A tyrosine on a β-strand marks this site on an OsmC family protein from Paenibacillus, amid a sheet bordered by acidic residues, loops and a helix. The binder is a nanobody, numbered sequentially along its chain. All structures and binding effects here are computed, and none has been measured.

Target sequence: MQVHVKEMKPHEWIGSCGNNQIMIRQQADSSGSATLNRPLDLWMMSLAFAVAESIRSYATEKAWDLQSLQVDAVDEVSDQGKLLYVTFHITAAGLQKEERDEVFSAVRTTCTLLRLVNKEIEMYFADRLANE

Starting nanobody: QVQLVESGGGLVQAEGSLRLSCLVSGDVSNIDFMGWYRQAPGKQREFVARILDSGRTDYADSVRGRFTISKDNSKKTLYLQMGSLQPEDTAVYYCRLLSYYDYWGQGTQVTVSS

Backbone model:
């Protein structure tokens, strides 16, 4: 599998894999909306997607009724520029609390992409539907 | 229901000291860490310090050597001892407890006058 990143003009890039493309912009556009994508943002997006994909797969294998799924990744960086940890805030609508607890506990081992991350970078999971 | 209640904020002169407290009400198991964060007007909330269940601590470089995080498990209380305070430390300080749920307090104002 090949992925490509091509500079189109200063601060604008196209990422591609097969027929799929994403636009990578590192400056706010003329509308004042920031569409900044640092390499770290893309890396965190890939982890959030991997977490979401693992949760969906787990729910499917268990025949759970997962109705909608959102994963938001938030980084914490020290003043020295060291990434300390990433927290995944997860909304898994349609699952009961016990099902959410089960899959959130399992994701670290079922998500192969997370297992590739340097162990010094801690990964945490938080349930957005707490207190249901 | 778990709640975090901060106290100890206030107005203090530069080079002064304050001690913030965060009382955890309710039972929480499997704590990953507790920490302090702050948000100055017009800025994003930023990390100040955290303490893991093991006792390991991490500090923002801007506060290292001036601030000390600690906890008292018997009182279910997290502390932030703040020394050598400067006007740039002015912010609302938030207590956080991360477990399977991400708990935040309501914040306590710290204002450092020159």
């Amino acid at each position: 599998m090949q992925v490509h990143v091509k500079e189109m003009k200063p601060h604008e890039w196209i990422g591609s894999c097969g027929n799929n493309q994403i636009m990578i912009r590192q400056q706010a556009d003329s509308s004042g909306s920031a569409t900044l994508n640092r390499p770290l943002d893309l890396w965190m997006m890939s982890l959030a997607f991997a977490v979401a994909e693992s949760i969906r797969s787990y729910a499917t294998e268990k025949a759970w009724d997962l109705q909608s799924l959102q994963v938001d990744a938030v980084d914490e960086v020290s003043d020295q520029g060291k990434l300390l940890y990433v927290t995944f805030h997860i909304t898994a609508a349609g699952l009961q609390k016990e099902e959410r607890d089960e899959v959130f506990s399992a994701v670290r081992t079922t998500c192969t992409l997370l297992r590739l991350v340097n162990k010094e970078i801690e990964m945490y999971f938080a349930d957005r539907l707490a207190n249901e | 229901q778990v709640q975090l209640v901060e106290s100890g904020g206030g107005l203090v002169q530069a080079e002064g000291s304050l001690r913030l407290s965060c009382l955890v009400s309710g039972d929480v198991s499997n704590i990953d860490f507790m920490g302090w964060y702050r948000q100055a007007p017009g800025k994003q909330r930023e990390f100040v310090a955290r303490i893991l269940d093991s006792g390991r601590t991490d500090y923002a470089d801007s506060v290292r050597g001036r601030f000390t995080i600690s906890k008292d498990n018997s009182k279910k209380t997290l502390y932030l001892q703040m020394g050598s305070l400067q006007p740039e430390d002015t912010a609302v300080y938030y207590c956080r407890l991360l477990s399977y749920y991400d708990y935040w307090g309501q914040g306590t104002q710290v204002t450092v006058s020159s």

That tyrosine is target Y85. In the starting model, binder F33 and R50 rest against it, while Y37 and R96 hydrogen-bond to it. Binder R50 and R56 form salt bridges with target E122, and the CDR3 backbone pairs with that of target D127. This design is the first incumbent, the running best against which each mutant is compared.

The mutant with D32E in CDR1 and D102L in CDR3 ranks lower, and the starting design stays. Binder D32 lies against target Y124, and D102 against target H89. The mutations lengthen one acid and make the other hydrophobic, but the mutant cannot be placed reliably, so the cause is unclear.

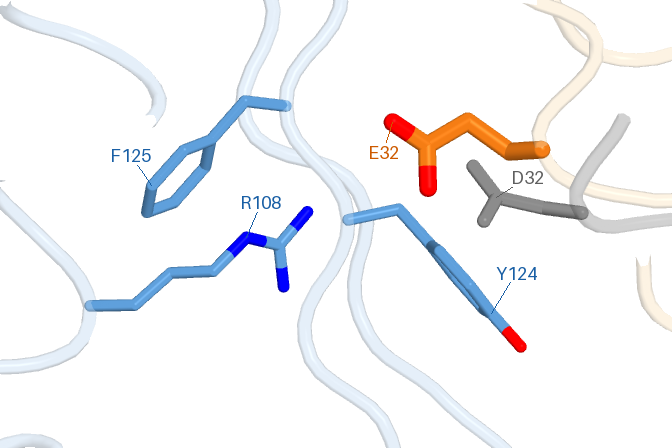
D32E near target R108, Y124 and F125, with the old side chain gray, the new one orange and target residues blue. Only one of the repeated predictions is pictured each time, with dashes for its possible hydrogen bonds; the text follows the consensus of the predictions, so the two can differ.

With F33L in CDR1 and S99A and Y100R in CDR3, predicted affinity rises sharply. Binder Y100 lay against target D101. The arginine keeps the backbone pairing with target D127, adds salt bridges to D101 and D127, and leans on F104, despite the like charge of target R100 nearby. L33 still meets target Y85 and Y124, and position 99 only grazes the target. Binder R50 switches its salt bridge from target E122 to E76, and Y37 loses its bond to Y85. The new charge pairing is the likeliest source of the gain, though it is not isolated. All three mutations carry forward.

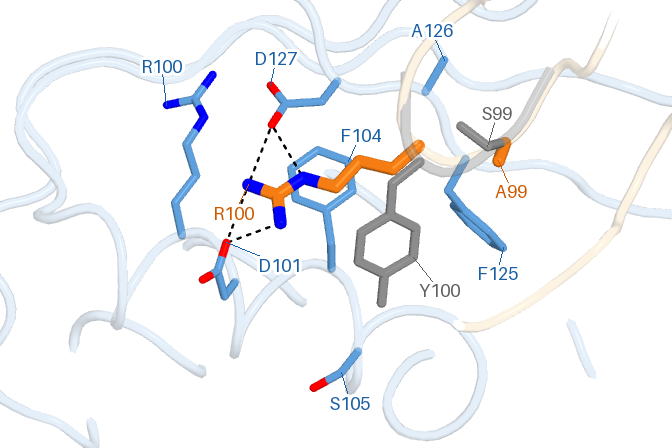
Y100R and S99A with target R100, D101, F104, F125 and D127.

R50E with R56K, both in CDR2, scores far below the incumbent. Binder R50 was paired with target E76, and R56 with E122. The mutant has no dependable placement, but a glutamate facing these acids would be expected to repel them, and lysine offers fewer hydrogen bonds than arginine.

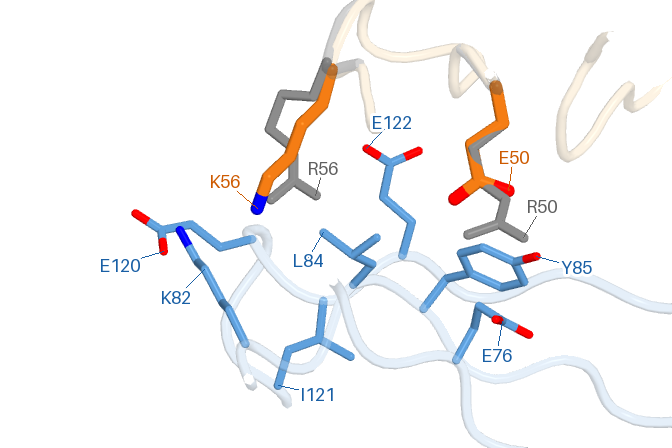
R50E and R56K laid onto the incumbent's pose, near target E76, Y85 and E122.

The CDR2 pair S54N and R56Y also ranks much lower. Binder S54 hydrogen-bonded to target E122, while R56 paired with its charge and bonded to the backbone of E120. Tyrosine cannot supply that salt bridge, which may be why no trustworthy pose emerges.

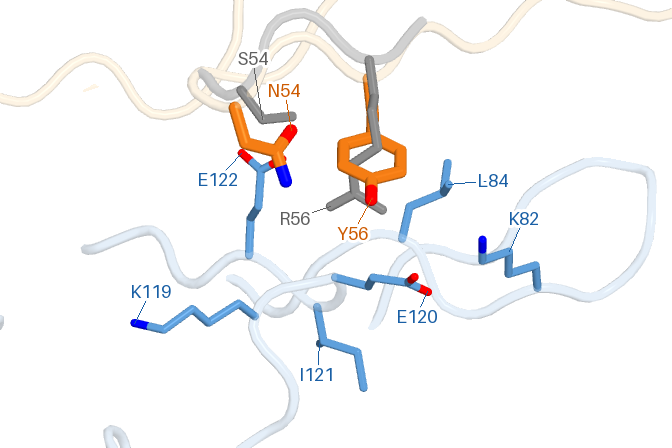
R56Y and S54N laid onto the incumbent's pose, near target E120 and E122.

Predicted affinity falls steeply for L98I with R100S in CDR3. Binder L98 only brushed target T87 and A126, whereas the arginine engaged D101, F104 and D127. The mutant's position is uncertain, but serine has neither the reach nor the charge for those contacts.

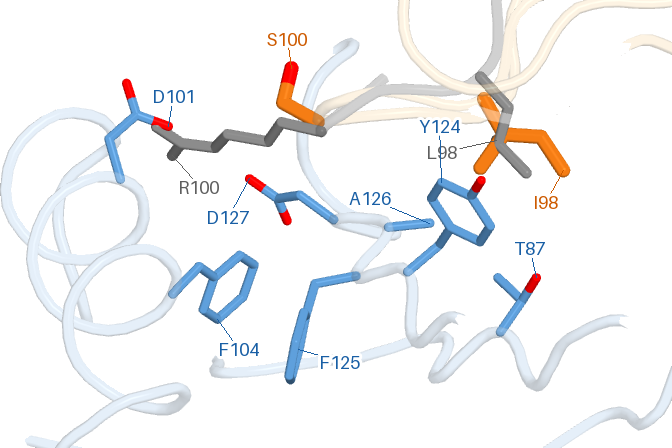
R100S and L98I with target T87, D101, F104 and D127.

Combining S54A and R100K gives a much lower rank. Alanine removes the binder hydroxyl next to target E122. Lysine keeps the charge facing target D101 and D127 but lacks arginine's flat, branching head. With no credible pose, either change could be responsible.

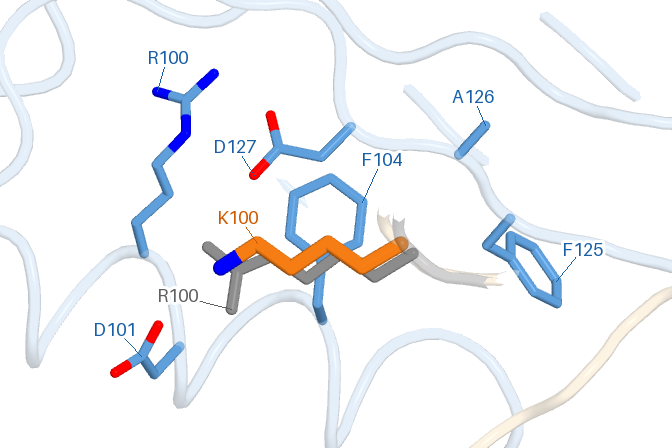
R100K laid onto the incumbent's pose, near target D101, F104 and D127.

For L52I with R56T in CDR2, the modelled interface deteriorates badly and cannot be located with confidence. Binder L52 sat against target Y85 and E122. Isoleucine moves its branch closer to the backbone, while the short, neutral threonine gives up the salt bridge to E122, plausibly the larger loss.

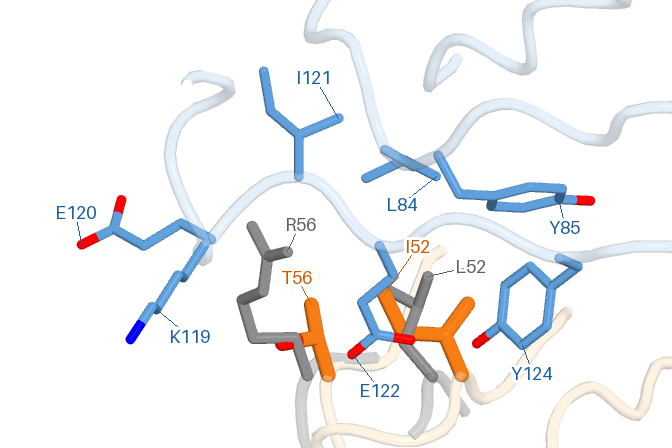
L52I and R56T with target Y85, E120 and E122.

D58G in CDR2 with R100S scores far below the incumbent. Glycine removes a side chain that touched target S78 and L84, and serine again strips the charge facing D101 and D127. The pose is unreliable. Both serine mutants fare poorly with different partners, which points toward position 100.

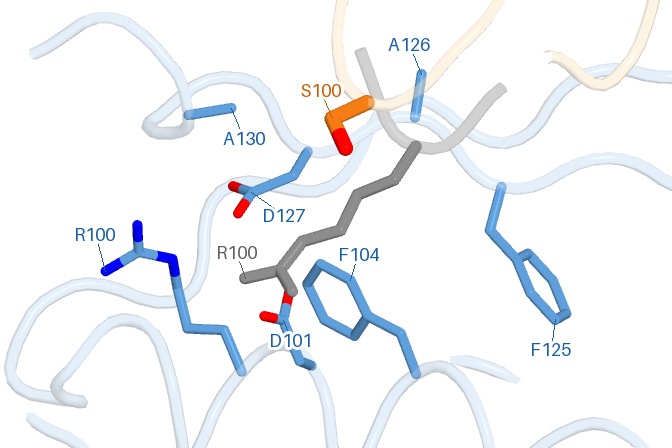
R100S with target D101, F104 and D127.

L52M with A99Y leaves predicted affinity about level, and the incumbent stays. The flexible methionine keeps leucine's contacts with target Y85 and E122 and also reaches L84. Y99 finds no lasting partner. Binder R100 loses its salt bridge to target D127 but bonds to S105 and the F125 backbone, so gains and losses may cancel.

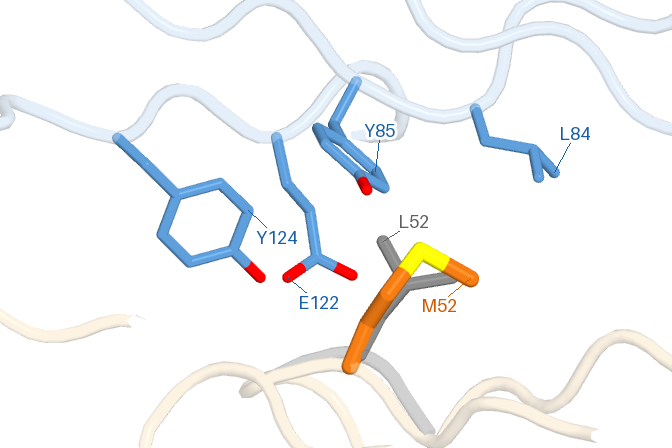
L52M with target L84, Y85, E122 and Y124.

The mutant carrying R50S and L52F ranks far lower. Serine loses the arginine's salt bridge to target E76 and its contact with Y85. F52 lies against target Y85 and Y124 but leaves E122. Binder Y37 gains hydrogen bonds to E76 and Y85, which apparently do not make up for the missing arginine.

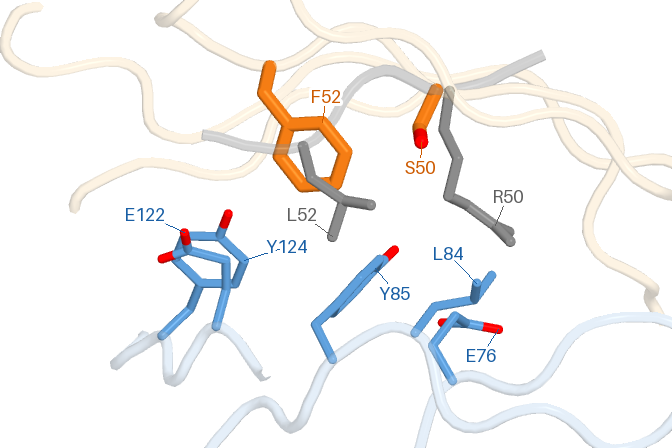
L52F and R50S with target E76, Y85, E122 and Y124.

With L52V, S54Y and R100K together, predicted affinity is much lower. Valine shortens the binder's reach toward target Y85, tyrosine puts a bulky ring where serine bonded to E122, and lysine again replaces the arginine at D101 and D127. No pose is convincing enough to separate these effects.

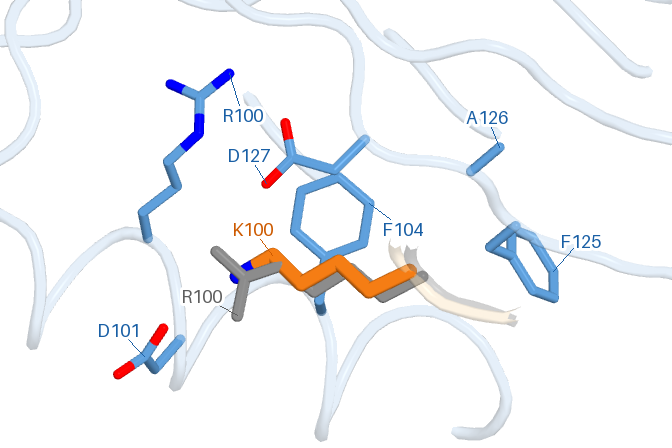
R100K laid onto the incumbent's pose, with target R100, D101, F104 and D127.

L33F with L98M scores above the incumbent. The restored phenylalanine meets target Y85 and Y124, as leucine did, but offers them an aromatic face. M98 settles against target T87, which L98 only skimmed. Binder Y37 regains its bond to Y85, F47 touches E76 again, and R50 returns from E76 to E122. This reverses the shifts that accompanied F33L, suggesting that position 33 organizes its neighbors, though the credit cannot be divided. Both mutations are kept.

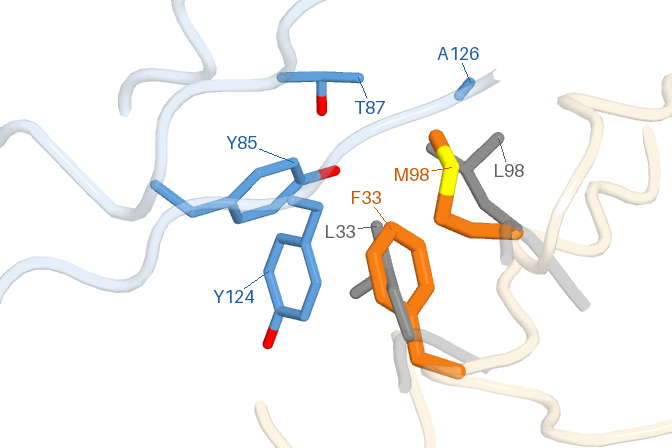
L33F and L98M with target Y85, T87, Y124 and A126.

F33L with L52Y ranks far below this new incumbent, with no settled placement. Binder F33 lay against both target tyrosines, while L52 only lightly touched E122 and Y124. Leucine at 33 was tolerated earlier, so crowding by Y52 is a reasonable suspicion.

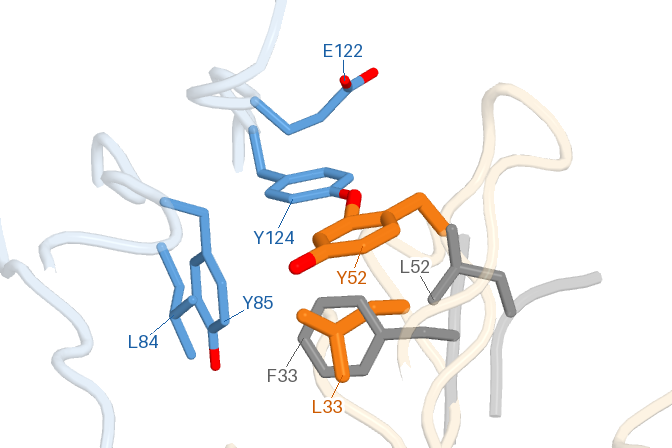
F33L and L52Y with target Y85, E122 and Y124.

The modelled interface deteriorates severely with D32M, R100M and D102S. These remove the binder's acids beside target Y124 and H89, along with its charge at D101 and D127. Methionine might still cover target F104 but cannot form salt bridges. The pose is too uncertain to say more.

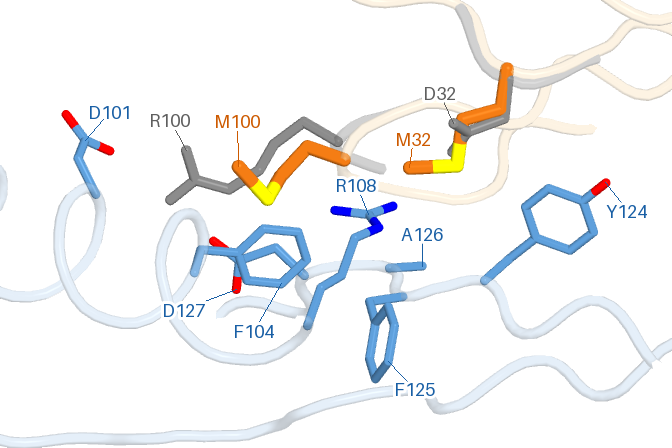
R100M and D32M laid onto the incumbent's pose, near target D101, F104, R108, Y124 and D127.

For R100E with D102P, predicted affinity drops heavily and no reliable pose is found. Glutamate would confront target D101 and D127 with their own charge. Proline replaces the binder's aspartate at target H89 and may also distort CDR3.

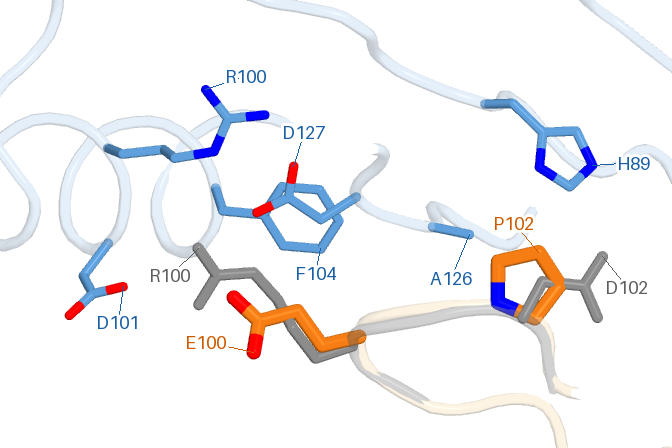
R100E and D102P laid onto the incumbent's pose, near target H89, D101 and D127.

D58E in CDR2 with Y101W in CDR3 ranks higher, and both are carried forward. Binder Y101 touched target D127 and L129. The larger tryptophan spreads across D127, A130 and N131 and hydrogen-bonds to the L129 backbone. D58 had no consistent contact in the incumbent, and E58 only brings a like charge near target E122. Tryptophan is therefore the more plausible contributor, although it is not tested alone.

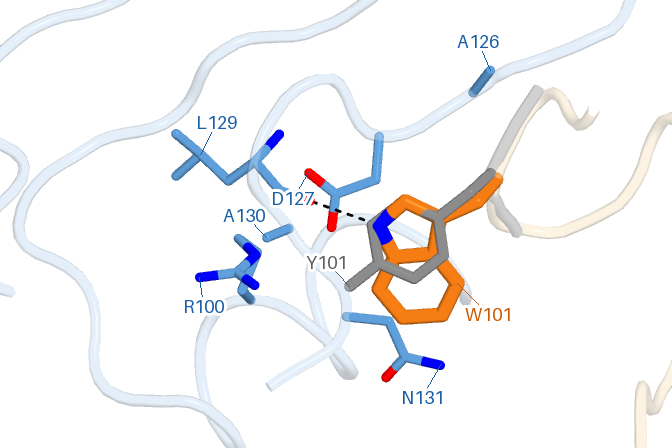
Y101W with target D127, L129, A130 and N131.

This mutant is the best overall and ranks far above the start, with a confidently modelled interface. It carries D58E, L98M, S99A, Y100R and Y101W, with F33 restored.

Final nanobody: QVQLVESGGGLVQAEGSLRLSCLVSGDVSNIDFMGWYRQAPGKQREFVARILDSGRTEYADSVRGRFTISKDNSKKTLYLQMGSLQPEDTAVYYCRLMARWDYWGQGTQVTVSS

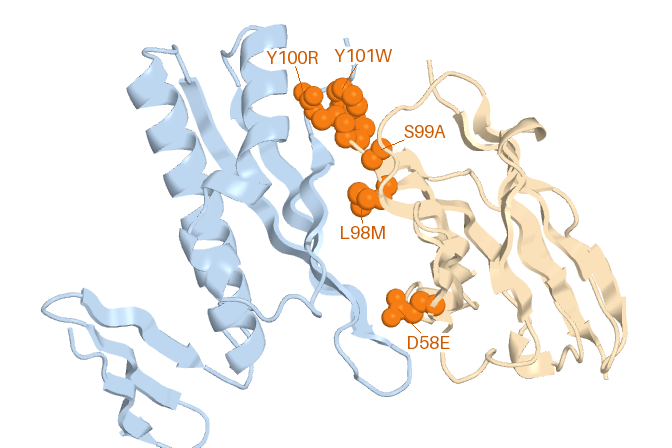
The final complex, with the target pale blue, the binder pale orange and side chains that differ from the start as orange spheres.

The predictions favor a binder that covers target Y85 and Y124 with phenylalanine at 33, bonds to Y85 through Y37 and R96, and meets T87 with methionine at 98. They favor arginines at binder 50 and 56 facing target E122, and at 100, where one side chain spans target D101 and D127 and leans on F104. Tryptophan at binder 101 suits the target's L129 to N131 loop. Around the edge, the best model keeps binder D32 paired with target R108, D102 against H89, F47 against E76 and L84, and D61 and S62 at the D79 and Q80 loop.

The predictions argue against replacing those arginines with acidic or neutral residues, and even lysine fares poorly where tried. At binder 52, leucine or methionine is favored over aromatic or β-branched side chains, and serine is the safer choice at 54. Every mutant combines several mutations, so these preferences for individual positions remain inferences.